A site that mixes charge, hydrocarbon and exposed backbone asks a binder to do several kinds of chemistry in a small space. On the bacterial HicA family toxin of a type II toxin-antitoxin system, the site considered here set helical acids beside leucines and alanines, with glycine-containing loops nearby. All structures and binding outcomes described here were computed, and none was measured.

Target sequence: MPRITPIHWRRLEKVFLAAGFRFARQEGSHHSYVKQGVLRPVVIPAHDEVPVSIVRGNLKTAGISREDYFLLLDASR

Starting nanobody (VHH): QLQLVESGGGLVQAGGSMRLSCAASRNDGIFRMGWHRQAPGKQRELVAKIINGVTAYADSVKGRFTISRDNTKNTVYLQMNSLKVEDTAVYYCAAFLTDDGITYWGQGTQVTVSS

Folding the sequences together gives this model.
Amino acid sequence: MPRITPIHWRRLEKVFLAAGFRFARQEGSHHSYVKQGVLRPVVIPAHDEVPVSIVRGNLKTAGISREDYFLLLDASR
Amino acid sequence: QLQLVESGGGLVQAGGSMRLSCAASRNDGIFRMGWHRQAPGKQRELVAKIINGVTAYADSVKGRFTISRDNTKNTVYLQMNSLKVEDTAVYYCAAFLTDDGITYWGQGTQVTVSS
Repeated sequence: MPRITPIHWRRLEKVFLAAGFRFARQEGSHHSYVKQGVLRPVVIPAHDEVPVSIVRGNLKTAGISREDYFLLLDASR
Repeated sequence: QLQLVESGGGLVQAGGSMRLSCAASRNDGIFRMGWHRQAPGKQRELVAKIINGVTAYADSVKGRFTISRDNTKNTVYLQMNSLKVEDTAVYYCAAFLTDDGITYWGQGTQVTVSS
């Protein structure tokens, strides 16, 4: 299974949209996404390279496994 | 808490088709649904899963099985075509609930494919 690497914020956004999240609000460069049943919003900074720590944090918040992340990433090309 | 009820299993001849259904007691908070199977003397294995319309399949069933979900009925389906004797197993519905991080399982339904 490949490693999680830094990723463009638009690619990361597509993963969460594919997982059923909806855009909720923008505050500066930060975009928030919500899904029914998920306690806290996922927040994505609009950076060309979102750090792995933020990617992993967002996956944990969303309850998305590493295997499912790569499935969604591939599906959201 | 989540309850899953499978239906649609039974006896079918090789080359035939069968559709399994799994009704969930709720729809909200379910991140992933899927089907697993366990043949006699073997480990339970993933057959198919679905995440908000994105699907994945075990190599052994690609092109023959199709998973789908009807959110209005809180139901996931497994359409099984071109069945083989090797597909004989107890099929289990599974759902991953985001709230508690727990995978919930149905009681299973027997699928028997005869030659």

Residues are numbered sequentially along each chain. In the binder's first binding loop, CDR1, D28 lay against target Q36, F31 against target I64 and D68, and R32 formed a salt bridge with that same aspartate. In CDR2, K49 paired with target E67 and D68, while I51, N52, V54 and A56 made further contacts. Each step edited the parent sequence, the best design up to that point.

With R32G and N52D, the binder likely ranked far below the parent sequence. No reliable pose emerged. Glycine removed the salt bridge to target D68, while aspartate replaced an amide that had hydrogen-bonded to the backbone of target A18 and rested against A19 and G20. Either loss could have been responsible.

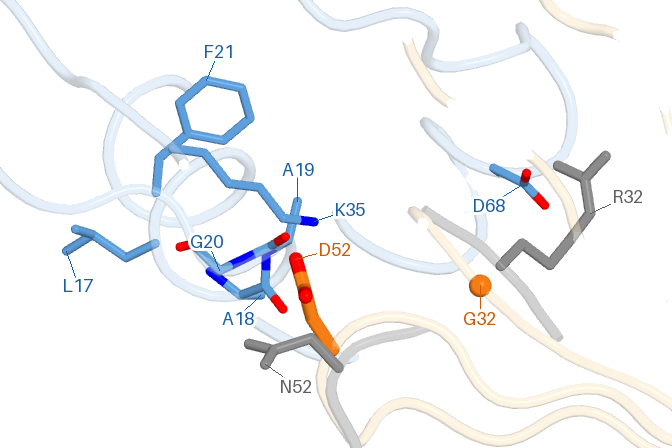
Binder edits R32G and N52D are overlaid on the parent pose near target A18 and D68, with old side chains gray, new ones orange and target residues blue. In every panel, a dashed line is a polar contact in that particular model; the text goes by what most predictions agree on, which may be fewer bonds.

Relative to the parent sequence, F31Y made the predicted interaction neither clearly stronger nor weaker. Tyrosine kept the ring's contacts with target I64 and D68, reached G63 and added a hydrogen bond to D68. A hydroxyl must give up water to form such a bond, which may have cancelled the gain. The edit was not kept.

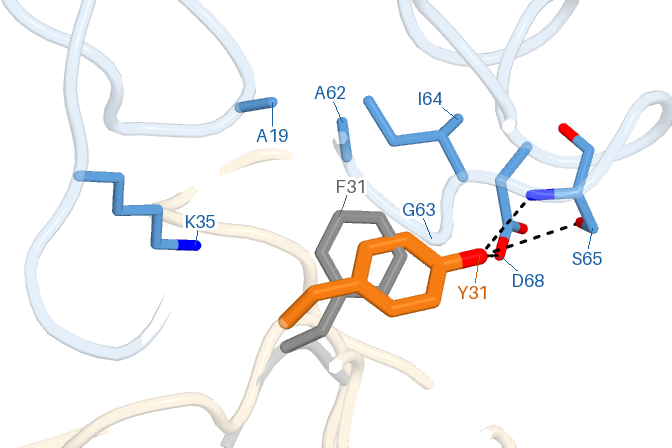
Binder edit F31Y is shown with target G63, I64 and D68.

In simulations of the complex, the V54L and D99L variant was predicted to bind less favorably than the parent sequence. Binder V54 had nestled against target L71, L72 and A75, whereas D99, in CDR3, had only grazed target G37. Leucine may have been too long for the valine's space, but the variant's placement was uncertain and neither edit was isolated.

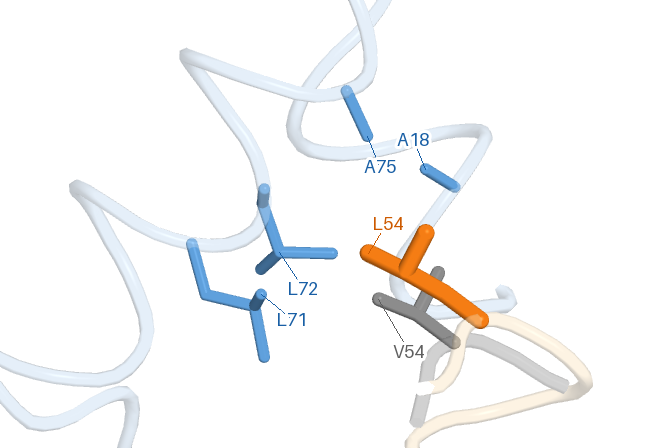
Binder edit V54L is shown with target L71, L72 and A75.

With N52M alone, the binder likely ranked far below the parent sequence. Methionine offered more hydrocarbon to target A19 and G20 but no donor for the backbone of A18. The complex was poorly defined, and the lost hydrogen bond was a plausible cause.

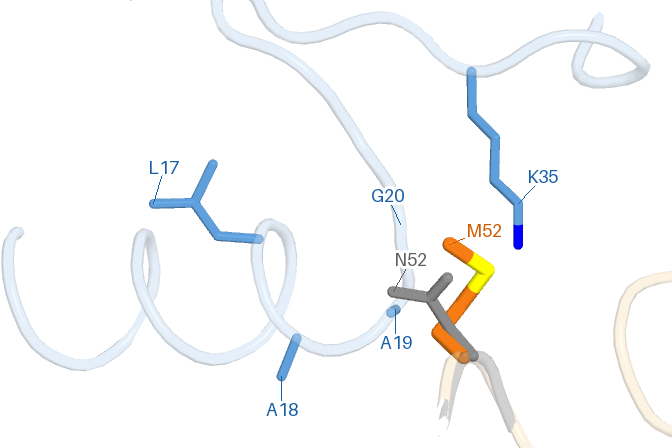
Binder edit N52M is overlaid on the parent pose near target A18, A19 and G20.

Relative to the parent sequence, N52I with D99L was predicted to weaken the interaction. Isoleucine likewise could not reproduce the bond to target A18, and no dependable pose was found. The leucine, replacing a marginal contact with target G37, had an unknown share in the result.

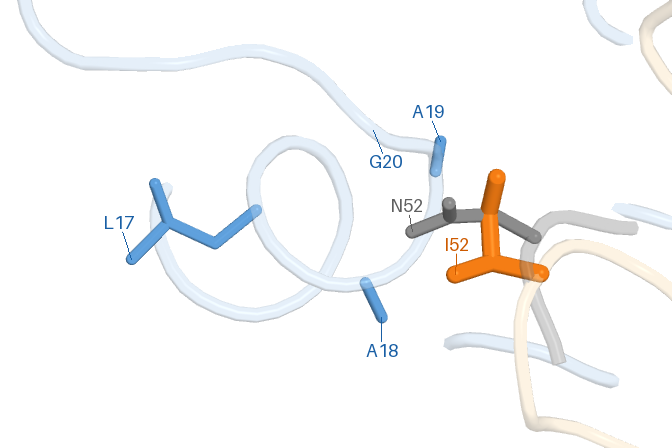
Binder edit N52I is shown with target A18, A19 and G20.

In the modelled complex, the I51D variant was expected to bind far less favorably than the parent sequence. Binder I51 had lain against target D68, so the edit would have brought two carboxylates together. Repulsion was a reasonable inference, although the variant gave no trustworthy structure to confirm it.

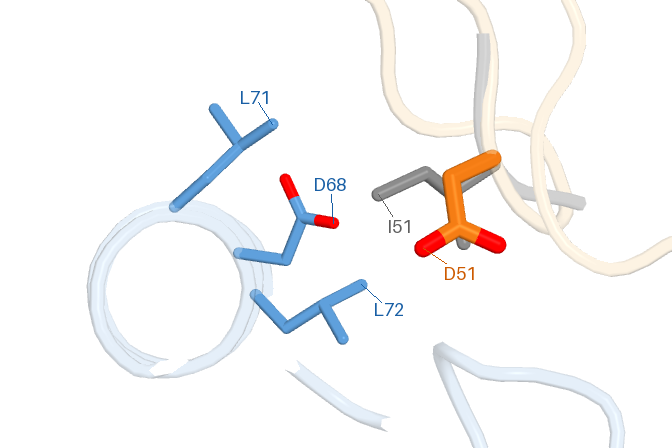
Binder edit I51D is overlaid on the parent pose near target D68, L71 and L72.

With I51W and F96T, the binder likely ranked far below the parent sequence. Tryptophan put a broad ring where isoleucine had met target D68, and threonine replaced a CDR3 ring that had only brushed target G63. Crowding at position 51 was possible, but the paired edits and an unresolved pose left the cause open.

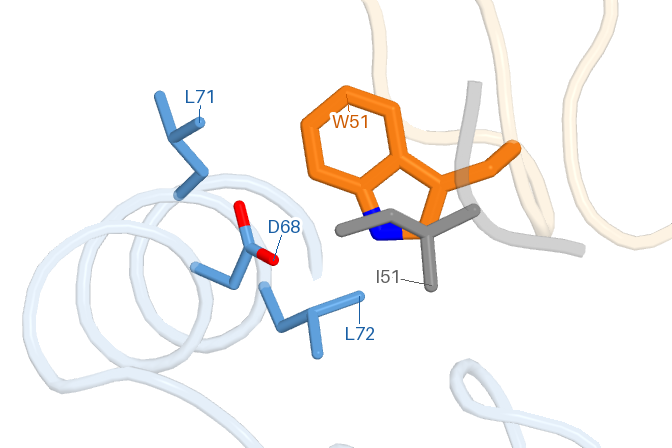
Binder edit I51W is shown with target D68, L71 and L72.

Relative to the parent sequence, N52F made the predicted interaction weaker. The binder could not be placed with confidence. Flexible, branched and aromatic hydrophobes had now all fared worse here, suggesting that the backbone of target A18 called for a small hydrogen-bond donor.

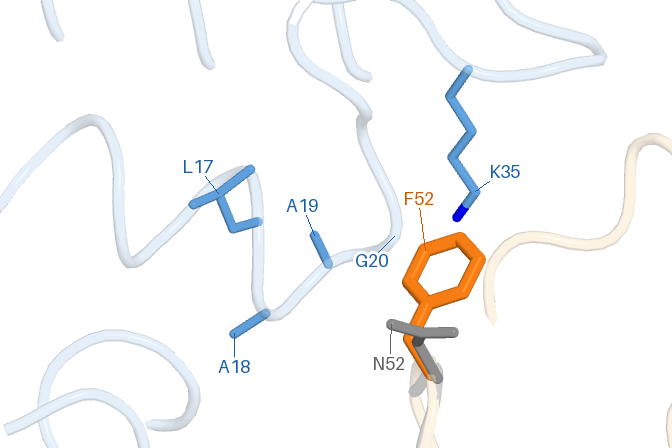
Binder edit N52F is overlaid on the parent pose near target A18, A19 and G20.

In simulations, the F31Y and I51L variant was predicted to bind far less favorably than the parent sequence. Its contacts could not be assigned. Because F31Y alone had been about neutral, suspicion fell on I51L or the combination. Leucine branches one carbon farther out than isoleucine, so the fit beside target D68 may have depended on shape as well as hydrophobicity.

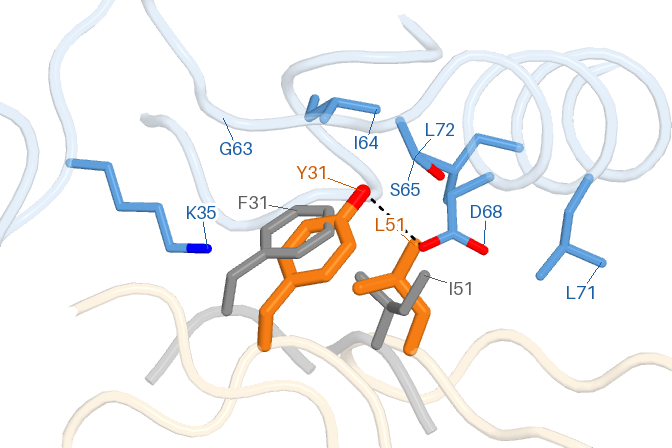
Binder edits F31Y and I51L are shown with target I64, D68 and L72.

With K49Y, the binder likely ranked far below the parent sequence. Lysine had formed salt bridges with target E67 and D68, which a neutral ring could not replace. No convincing pose remained, consistent with a need for positive charge opposite these acids, although the added bulk may also have mattered.

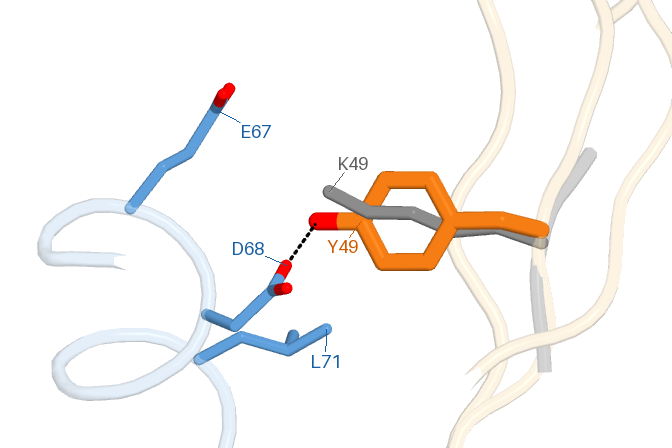
Binder edit K49Y is shown with target E67, D68 and L71.

Relative to the parent sequence, R32Y with T98L made the predicted interaction much weaker. Tyrosine removed the salt bridge to target D68, and leucine replaced a threonine that had skimmed target G37, V38 and A62. The new geometry was uncertain, and either edit could have contributed. The starting design therefore remained the parent sequence.

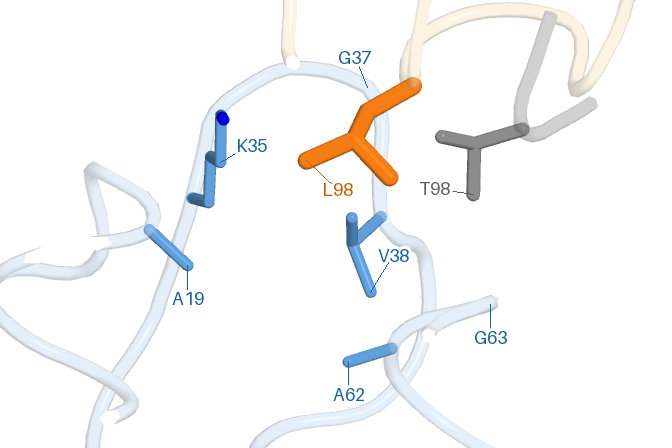
Binder edit T98L is shown with target G37, V38 and A62.

In simulations, the F31L and T98S variant was predicted to bind more favorably than the parent sequence. Binder L31 lay against target K35 and G63, whereas phenylalanine had met I64 and D68. Binder S98 turned threonine's glancing contacts into a hydrogen bond with the backbone of target G37, perhaps because losing a methyl group let the hydroxyl approach. Neither edit could be credited alone, and both were carried forward.

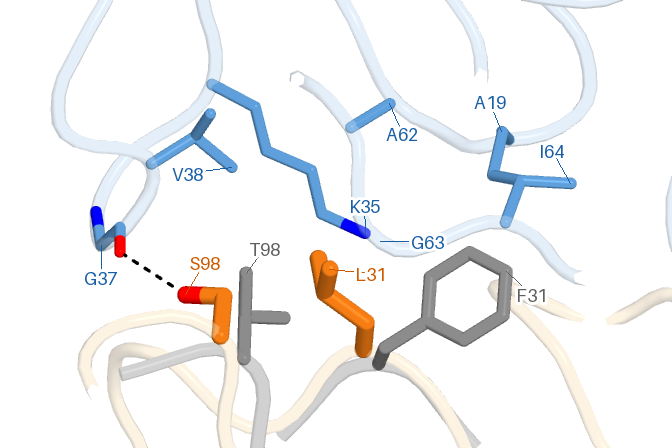
Binder edits F31L and T98S are shown with target K35, G37 and G63.

With D99S, the binder likely ranked above the new parent sequence. Aspartate and serine both only grazed target G37 and L39, so the contacts did not explain the gain. Removing a charge at the rim may have lowered the cost of shedding water. The edit was kept.

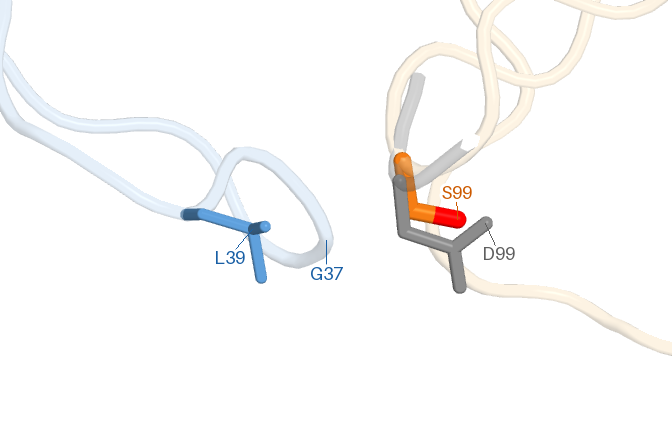
Binder edit D99S is shown with target G37 and L39.

Relative to the parent sequence, R32I with N52D was predicted to weaken the interaction greatly. Isoleucine could not pair ionically with target D68, and ionized aspartate could not donate to the backbone of target A18. No clear pose was obtained. Every replacement of binder R32 had accompanied a large loss, though always with a second edit.

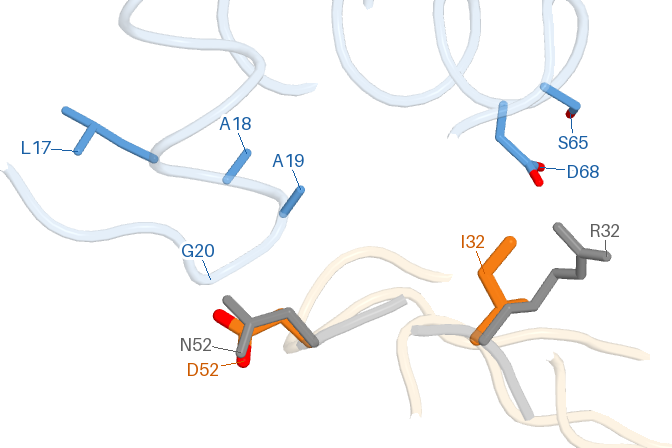
Binder edits R32I and N52D are shown with target A18, G20 and D68.

For the I30Q and V54L variant, computed binding was far less favorable than for the parent sequence. Binder I30 had only brushed target K35, while V54 had sat against target L71, L72 and A75. The pose was again unreliable. A second loss involving V54L strengthened the suspicion of crowding, without excluding an effect of glutamine on the shape of CDR1.

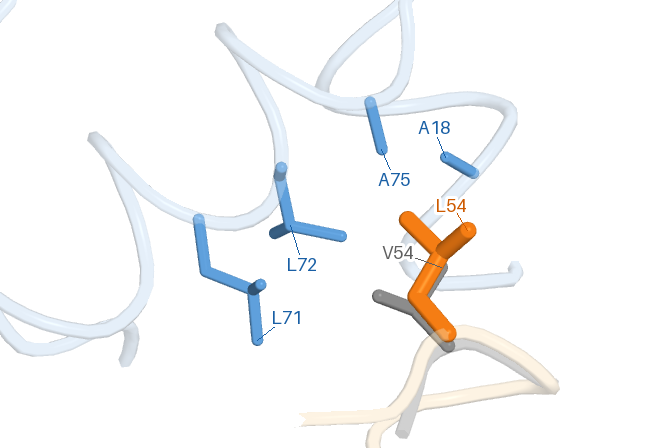
Binder edit V54L is shown beside target L71, L72 and A75.

With A56K and F96H, the binder likely ranked above the parent sequence. Lysine kept alanine's contact with target L71. Binder F96 had by now settled against target G63, and histidine replaced that packing with a hydrogen bond to its backbone. Elsewhere, binder R32 gained packing against target D68 and binder S98 a bond to the backbone of target A62, while binder L31 lost contact with G63. The new bonds or the added positive charge near an acidic helix could have helped. Both edits were carried forward.

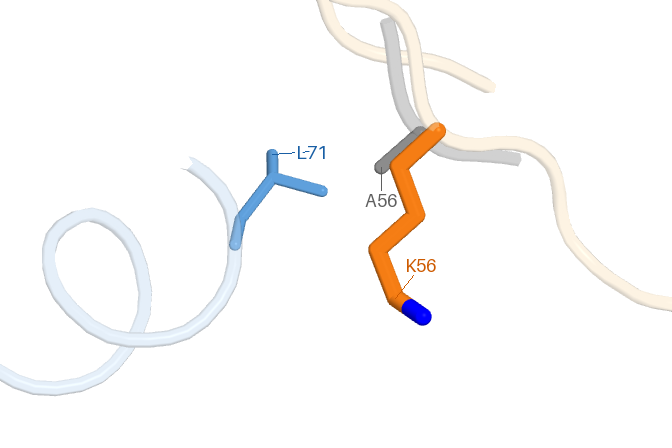
Binder edit A56K is shown with target L71.

Relative to the parent sequence, H96F with I102T made the predicted interaction weaker. Restoring phenylalanine exchanged the backbone bond to target G63 for simple packing, while neither residue at binder position 102 touched the target steadily. This supported a role for histidine in the preceding gain, although I102T could have acted indirectly. Neither edit was kept.

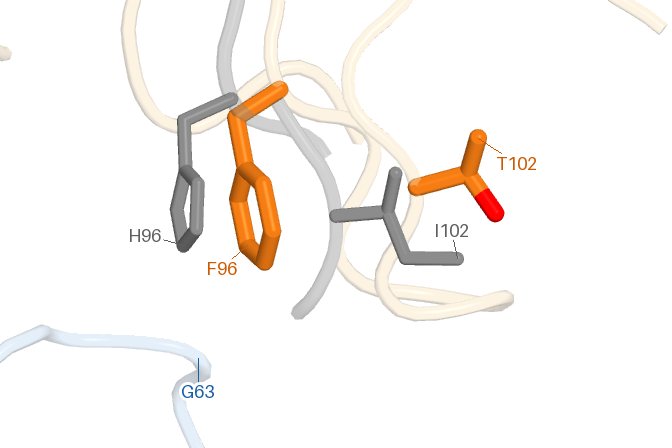
Binder edits H96F and I102T are shown with target G63.

In simulations, the I51Y and K56Y variant was predicted to bind far less favorably than the parent sequence. Binder I51 had by then fitted among target A19, D68 and L72, with binder K56 against target L71. A ring may have overfilled the first site, but charge was also lost at the second, and no secure pose distinguished the causes. The pair was dropped.

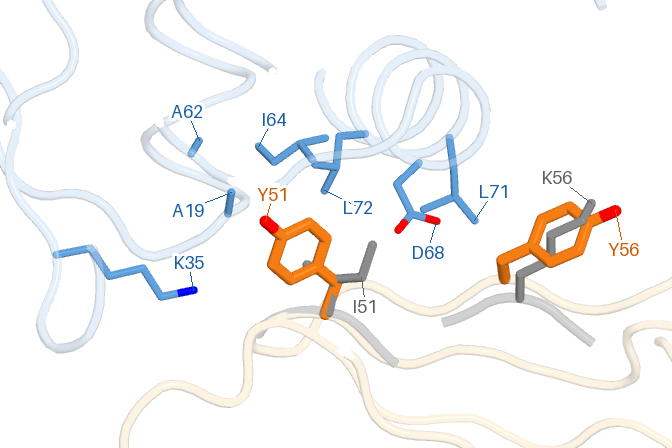
Binder edits I51Y and K56Y are shown with target A19, D68, L71 and L72.

The best design overall carried F31L, A56K, F96H, T98S and D99S, and was predicted to bind far better than the start. In its confidently modelled interface, binder L31 rested on target I64, binder R32 and K49 both paired with target D68, and binder N52, H96 and S98 bonded to the backbones of target A18, G63 and A62, respectively.

Final sequence: QLQLVESGGGLVQAGGSMRLSCAASRNDGILRMGWHRQAPGKQRELVAKIINGVTKYADSVKGRFTISRDNTKNTVYLQMNSLKVEDTAVYYCAAHLSSDGITYWGQGTQVTVSS

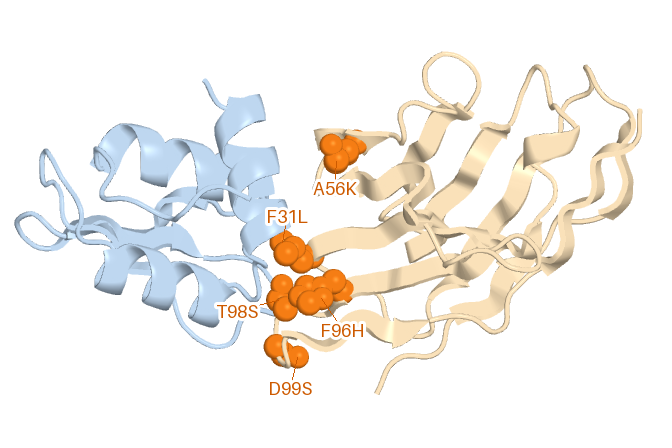
The whole final complex is shown with the target pale blue, the binder pale orange and the side chains that differ from the start as orange spheres.

Against this target, the predictions favored positive side chains at binder positions 32 and 49 facing target D68, compact beta-branched hydrophobes at 51 and 54 against the helical surface, and asparagine at 52 to meet the backbone. Single edits supported this at 49, 51 and 52, while the case for 32 and 54 rested on pairs. Every predicted gain included a change in CDR3, where histidine at 96 and serine at 98 reached target backbone groups and neutral serine was preferred to aspartate at 99. Leucine at 31 and lysine at 56 accompanied gains without being tested alone. The predictions disfavored removing either central positive charge, placing an acid at 51 or 52, making 52 hydrophobic, and enlarging or reshaping the side chains at 51 and 54.